# An antibody Fv against an acyl carrier protein

## The starting complex

The starting design was an antibody Fv, a paired heavy and light variable domain, set against an acyl carrier protein from Sandarakinorhabdus. All structures and binding effects described here were computed, and none was measured.

Target: MTLIDQIRDVFLTELGIPEEEFAPTLAYGAIPEWDSASHMVIVTALEERFGIMFESDELVELSTVARIEEALKAKGVEDGGAA

Starting design: VH: EVQLVQSGPELKKPGASVKVSCKASGYTDTMYIMNWVRQAPGQGLEWMGWIIVFPGLPTYADDFKGRFVFSLDTSVSTAYLQISSLKAEDTAVYYCERVRGYSNWGQGTLVTVSS VL: DIQVTQSPSSLSASVGDRVTITCITSTDVRKHVNWYQQKPGKVPKLLISGASTLQPGVPSRFSGSGSGTDFTLTISSLQPEDVATYYCLQKYYLPLTFGQGTKVEIK

Residues are numbered sequentially along each chain, without an antibody numbering scheme.

The Fv sat mainly on the target loop running from F22 to P32. The light chain held the first half, with H32 hydrogen bonding to the backbone of target E20 and F22, and K91 through L94 lying along target A23, P24 and T25. The heavy chain covered the second half: M31 and F54 touched target Y28, I33, W50 and I52 gathered around target A27, and R100 and G101 hydrogen bonded to the backbone of target G29 and A30. Farther out, heavy P55 and L57 reached target V60 and R67.

Each candidate was made from, and compared with, the best design up to that point, called the parent sequence. Mutations were carried forward only where stated.

## Heavy CDR1 and CDR3 at the target loop

Under heavy I33->V, predicted binding to the target was better. Isoleucine had packed against target A27 and A30, while valine, one carbon shorter, touched only A30. Light H32 also lost its contact with target E21. The contacts do not explain the gain, though the smaller branched side chain may have fitted more comfortably. This candidate became the parent sequence.

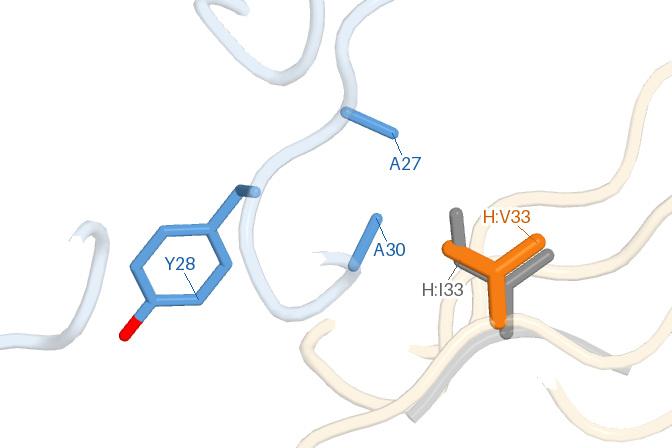
Heavy I33->V beside target A27, Y28 and A30, with the old side chain gray, the new one orange and target residues blue. In every panel, a dashed line is a polar contact in that particular model; a bond that most other predictions lack is treated as absent in the text.

For heavy R100->P, computed binding was lower. Arginine had hydrogen bonded to the backbone of target G29 and rested on target P32. Proline merely touched target A30, and the neighboring backbone bond from heavy G101 to A30 disappeared. Proline cannot donate a hydrogen bond and restricts the backbone, so it probably disturbed the loop's shape as well.

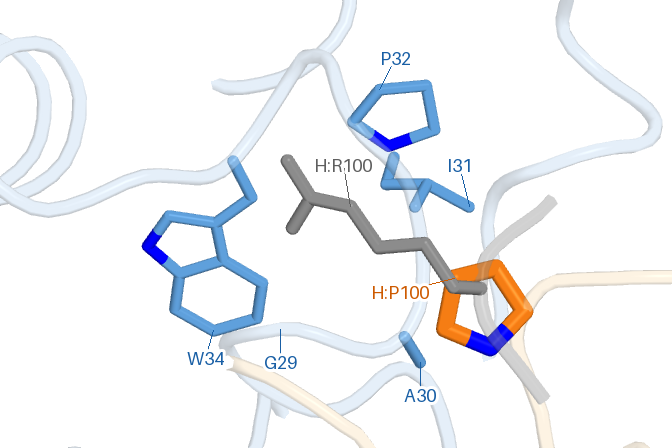
Heavy R100->P with target G29, A30, I31, P32 and W34.

The candidate with heavy M31->D showed a large increase in predicted affinity over the parent sequence. Methionine had only packed on target Y28, whereas aspartate both packed on it and formed a hydrogen bond. A carboxylate is a good partner for a tyrosine hydroxyl, which plausibly accounts for the gain. D31 joined V33 in the parent sequence.

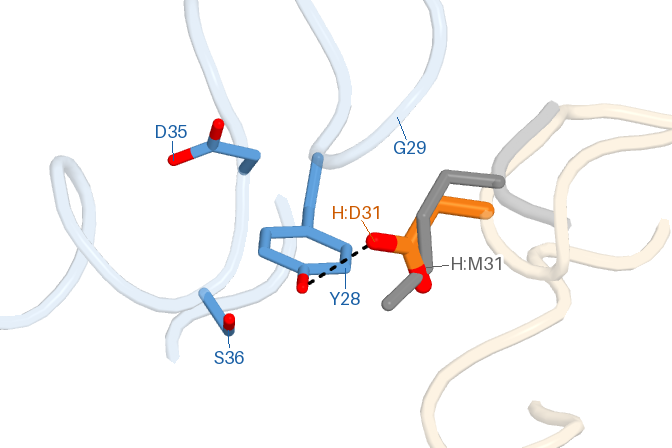
Heavy M31->D with target Y28, G29, D35 and S36.

## The CDR1 loops of both chains

The bottom line on light R30->Y was essentially unchanged predicted binding. Neither side chain made lasting contact with the target, so replacing a charge with a ring probably mattered little. The bond from light H32 to target E20 and the contact of light Y93 with target P24 both dropped out at no evident cost.

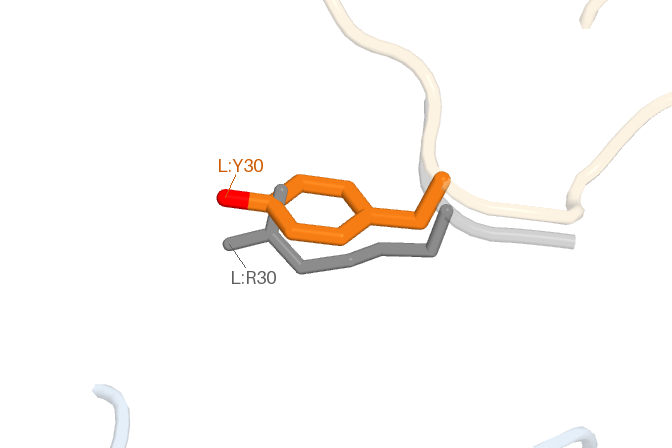
Light R30->Y, with no target residue near enough to be drawn.

Upon heavy D31->T, the complex was predicted to form less readily. Threonine still packed on target Y28 but no longer hydrogen bonded to it. Polarity alone was evidently not enough, and the short hydroxyl side chain probably lacked the reach or geometry of the carboxylate.

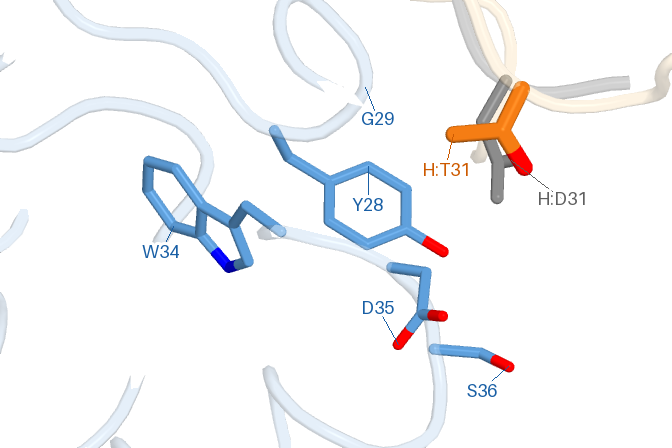
Heavy D31->T with target Y28, G29, W34, D35 and S36.

Under heavy Y32->F, modelled binding was about the same. Tyrosine had only grazed target G29, and phenylalanine grazed Y28 and G29. The deleted hydroxyl had made no bond to the target, so there was apparently little to lose.

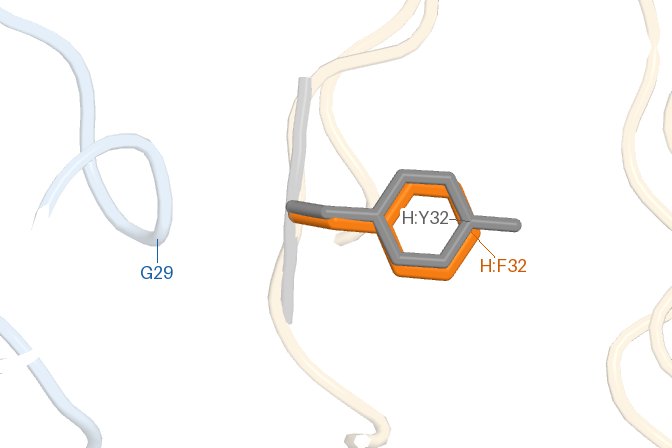
Heavy Y32->F next to target G29.

## Heavy CDR1 and CDR2 around target Y28

For heavy V33->N with heavy F54->M, predicted binding was much lower. N33 exchanged packing on target A30 for a hydrogen bond to the backbone of target Y28. M54 kept phenylalanine's contacts with target Y28 and V60 and added H39 and S63, while heavy V53 also came against Y28. However, heavy D31 lost its hold on Y28 entirely. That loss may have outweighed the new contacts, although it cannot be assigned to either mutation.

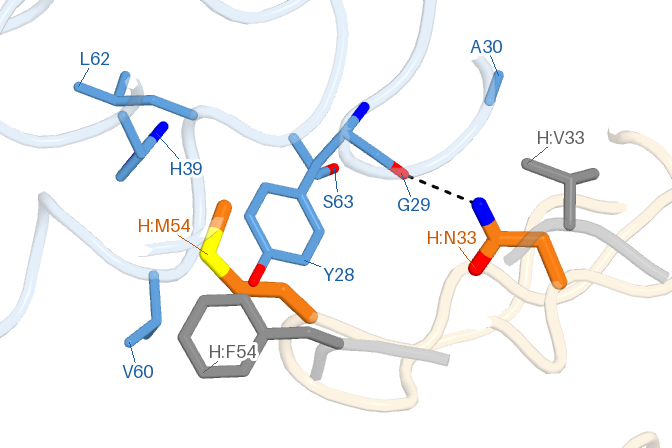
Heavy V33->N and F54->M with target Y28, G29, A30, H39, V60, L62 and S63.

The candidate with heavy D31->A and heavy I52->N fell far below the parent sequence in computed affinity. Alanine touched target Y28 but could not keep aspartate's hydrogen bond. N52 gave up isoleucine's packing on target A27 and bonded to the backbone of Y28 instead. Either change could have hurt. A new hydrogen bond need not pay for itself, since a polar group must shed water to make it.

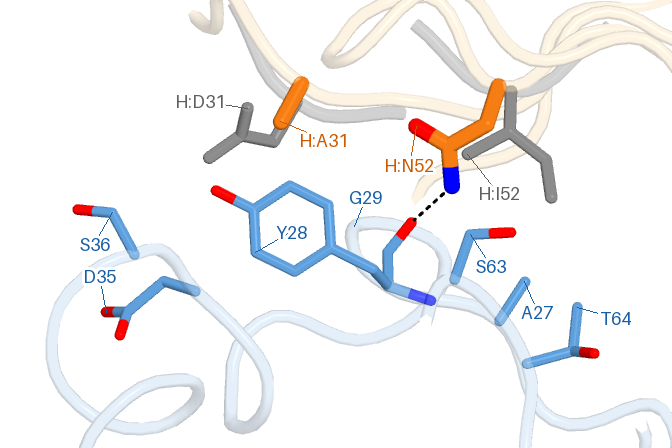
Heavy D31->A and I52->N with target A27, Y28, G29, D35, S36, S63 and T64.

## The CDR3 loops and their neighbors

The bottom line on light Y92->V was much poorer predicted binding. Tyrosine had lain across target A23 and P24 while its backbone hydrogen bonded to target T25. With valine, the complex could not be modelled reliably, so the new contacts are unknown. The broad ring may have been needed to seat the light chain.

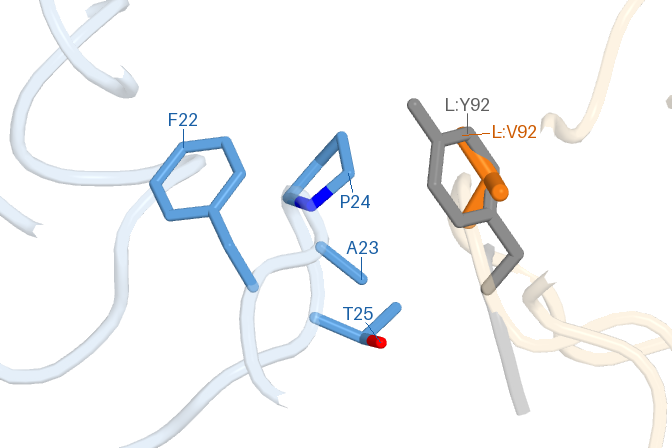
Light Y92->V with target F22, A23, P24 and T25.

Upon heavy G101->E, the complex was expected to form less readily. The backbone bond to target A30 survived and glutamate added no contact, so the contacts leave the decline unexplained. The loop may have needed glycine's flexibility, or the added charge may have suited this acidic target poorly.

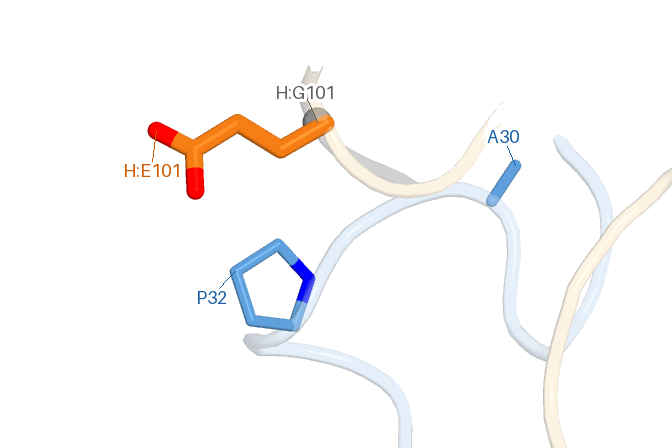
Heavy G101->E beside target A30 and P32.

Under heavy V99->Y, predicted binding was worse. Valine had lightly brushed target G29 and A30, whereas tyrosine packed against A30. Closer contact brought no benefit, perhaps because the ring was too bulky for this spot.

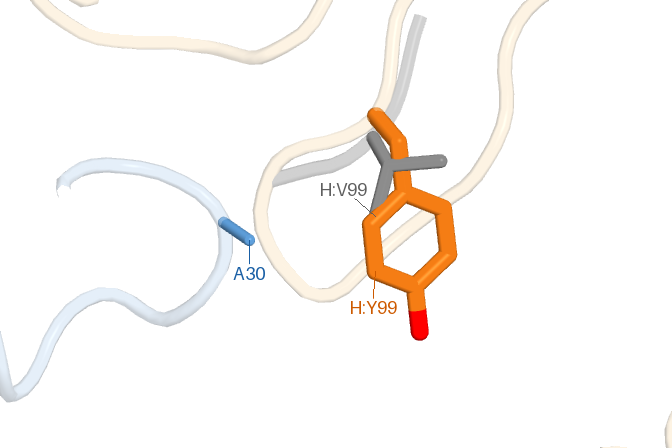
Heavy V99->Y beside target A30.

For heavy G101->M with light L94->S, computed binding was far lower. M101 kept the backbone bond to target A30 and added packing on target P32, and light Y92 gained a backbone-to-backbone bond with target T25. Serine, however, scarcely reached T25, which leucine had covered. Lost nonpolar cover and a stiffer heavy CDR3 were both plausible causes, and the candidate did not separate them.

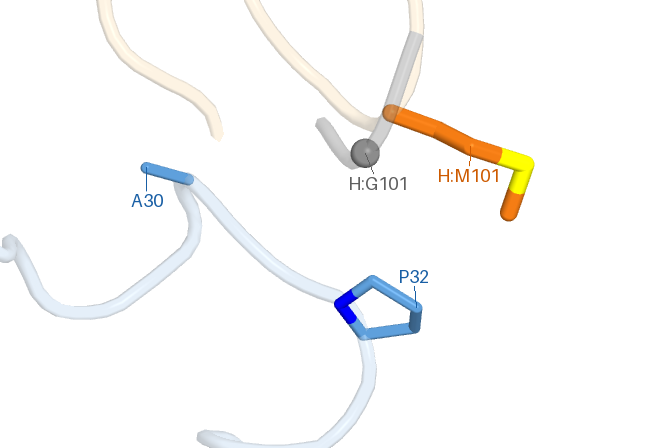
Heavy G101->M, one of this candidate's two mutations, beside target A30 and P32.

The candidate with light Y92->R showed a large drop in predicted affinity. Arginine kept the backbone bond to target T25 and the packing on P24, but lost tyrosine's contact with A23. Together with the valine result, this suggested that the flat ring mattered against these small nonpolar residues, and that a flexible charged chain was a poor substitute.

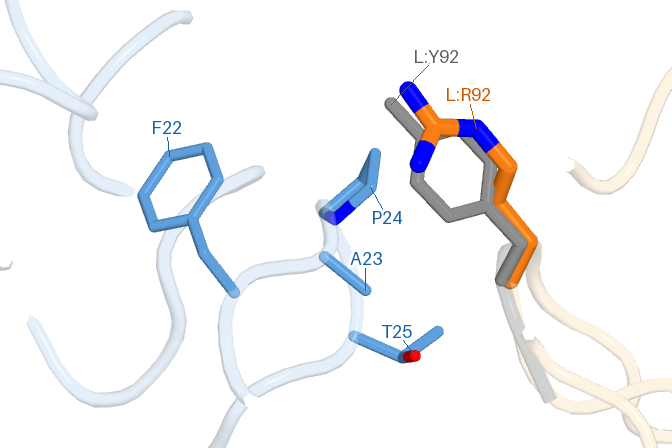
Light Y92->R with target F22, A23, P24 and T25.

The bottom line on heavy D31->E with light L94->M was poorer predicted binding. Glutamate kept the bond and packing with target Y28 and also touched target D35, while methionine packed on target T25 as leucine had. No loss of contact explains the result. The longer acid may have sat awkwardly near D35, or both side chains may have paid for their extra flexibility.

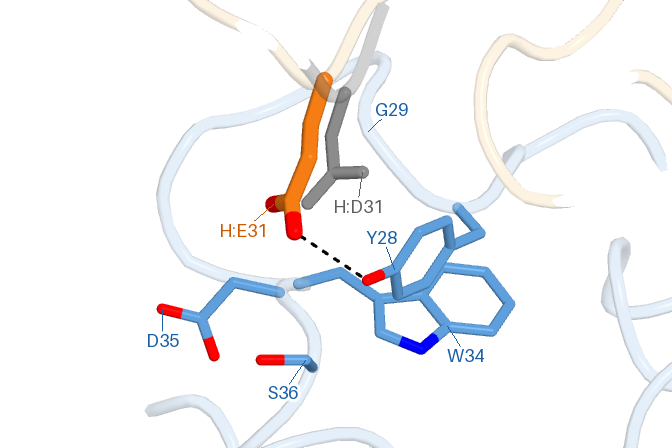
Heavy D31->E, one of the paired mutations, with target Y28, G29, W34, D35 and S36.

Upon light K31->R with light L96->Y, the complex was predicted to form about as readily as before. Lysine had only skimmed target E20, and arginine made no lasting contact. Y96 packed on target T25, which leucine had hardly reached. Heavy W50 and V99 also gained packing on target T64 and A30, respectively, yet these additions brought no net advantage.

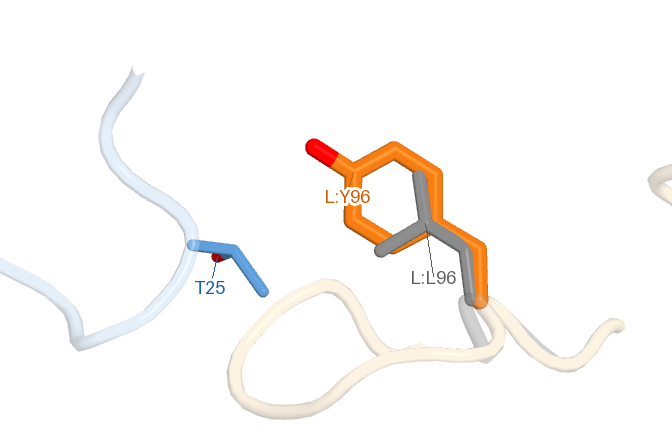
Light L96->Y, one of the paired mutations, beside target T25.

## Heavy CDR2 and the target's helical edge

Under heavy P55->F with heavy Y102->T, predicted binding was better. Proline had touched only target V60, but phenylalanine spread across target Y28, H39, V60 and S63, a patch where the loop meets neighboring helices. Heavy D31 gained contact with target D35, and light Y93 lost target P24. Position 102 made no lasting contact with either side chain. The new ring was therefore the likelier source of the gain, though it was not tested alone. Both mutations entered the parent sequence.

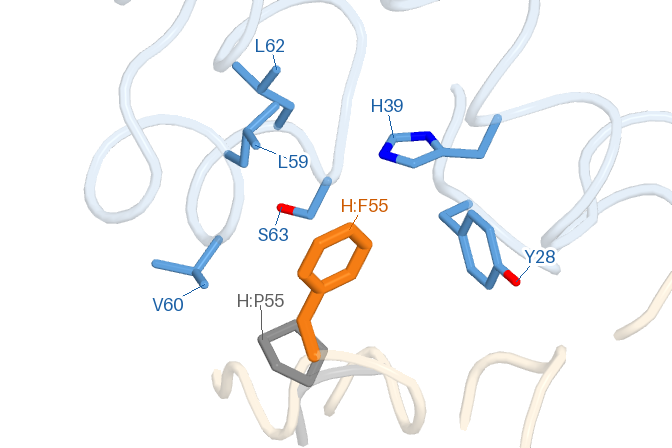
Heavy P55->F, one of the paired mutations, with target Y28, H39, L59, V60, L62 and S63.

For heavy V33->I with heavy F55->R, modelled binding was much lower. Of the ring's contacts, arginine kept only target V60. Isoleucine regained target A27, while heavy D31 lost target D35 and light H32 lost target E21. Isoleucine had already fared worse than valine at position 33, so lost aromatic packing was probably only part of the cost.

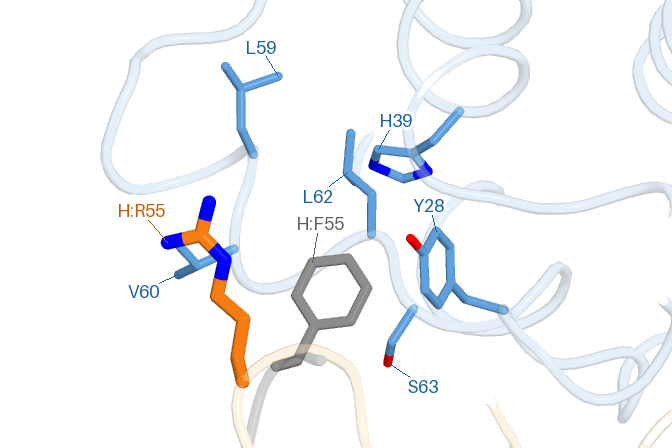
Heavy F55->R, one of the paired mutations, with target Y28, H39, L59, V60, L62 and S63.

The candidate with heavy D31->G and heavy I52->R had far lower predicted affinity than the parent sequence. Glycine lost the hydrogen bond to target Y28 and the contact with D35, and only grazed Y28 and G29. Isoleucine had packed on target A27, Y28 and S63. Arginine kept A27 and hydrogen bonded to S63, but brought its positive charge close to target R67. Heavy F55 also lost target H39. Both the missing bond and charge repulsion may have contributed.

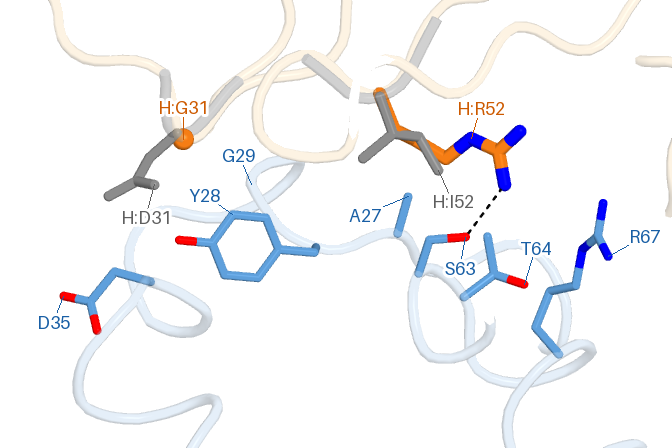
Heavy D31->G and I52->R with target A27, Y28, G29, D35, S63, T64 and R67.

## The whole interface

The best design overall carried heavy M31->D, I33->V, P55->F and Y102->T, with the light chain unchanged. It was predicted to bind far better than the starting design, and its interface was modelled with confidence.

Final design: VH: EVQLVQSGPELKKPGASVKVSCKASGYTDTDYVMNWVRQAPGQGLEWMGWIIVFFGLPTYADDFKGRFVFSLDTSVSTAYLQISSLKAEDTAVYYCERVRGTSNWGQGTLVTVSS VL: DIQVTQSPSSLSASVGDRVTITCITSTDVRKHVNWYQQKPGKVPKLLISGASTLQPGVPSRFSGSGSGTDFTLTISSLQPEDVATYYCLQKYYLPLTFGQGTKVEIK

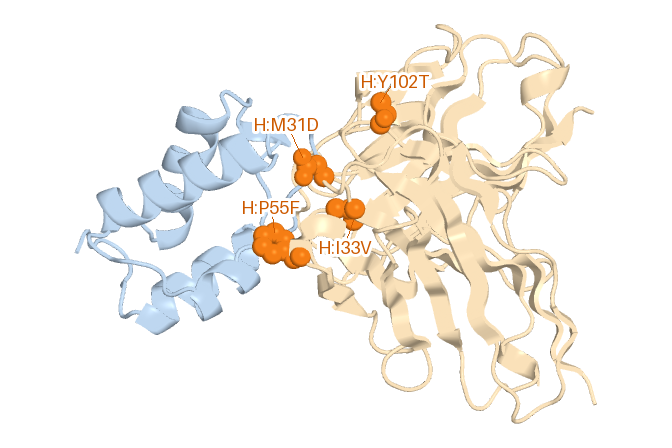
The final complex, with the target pale blue, the binder pale orange and side chains that differ from the start as orange spheres.

On the heavy chain, the predictions favored surrounding target Y28 with a short hydrogen-bonding acid, D31, and the nonpolar side chains I52, F54 and F55. The ring at 55 also covered target H39, V60 and S63, although its benefit was seen only in paired mutations. Around target A30 they favored compact residues, namely valine at 33 and 99 and glycine at 101, with arginine retained at 100 against target P32.

On the light chain, they favored the aromatic Y92 over target A23 and P24 and, less certainly, leucine at 94 against target T25. Light H32, light K91 and heavy W50 also held the target loop but were never varied. Light 30, 31 and 96 and heavy 32 tolerated the changes tried.

The predictions argued against removing the hydrogen bond from heavy 31, replacing the ring at light 92, putting proline at heavy 100, or enlarging heavy 99 or 101. On the weaker evidence of paired mutations, they also disfavored polar or charged side chains at heavy 33, 52 and 55, including a positive charge near target R67.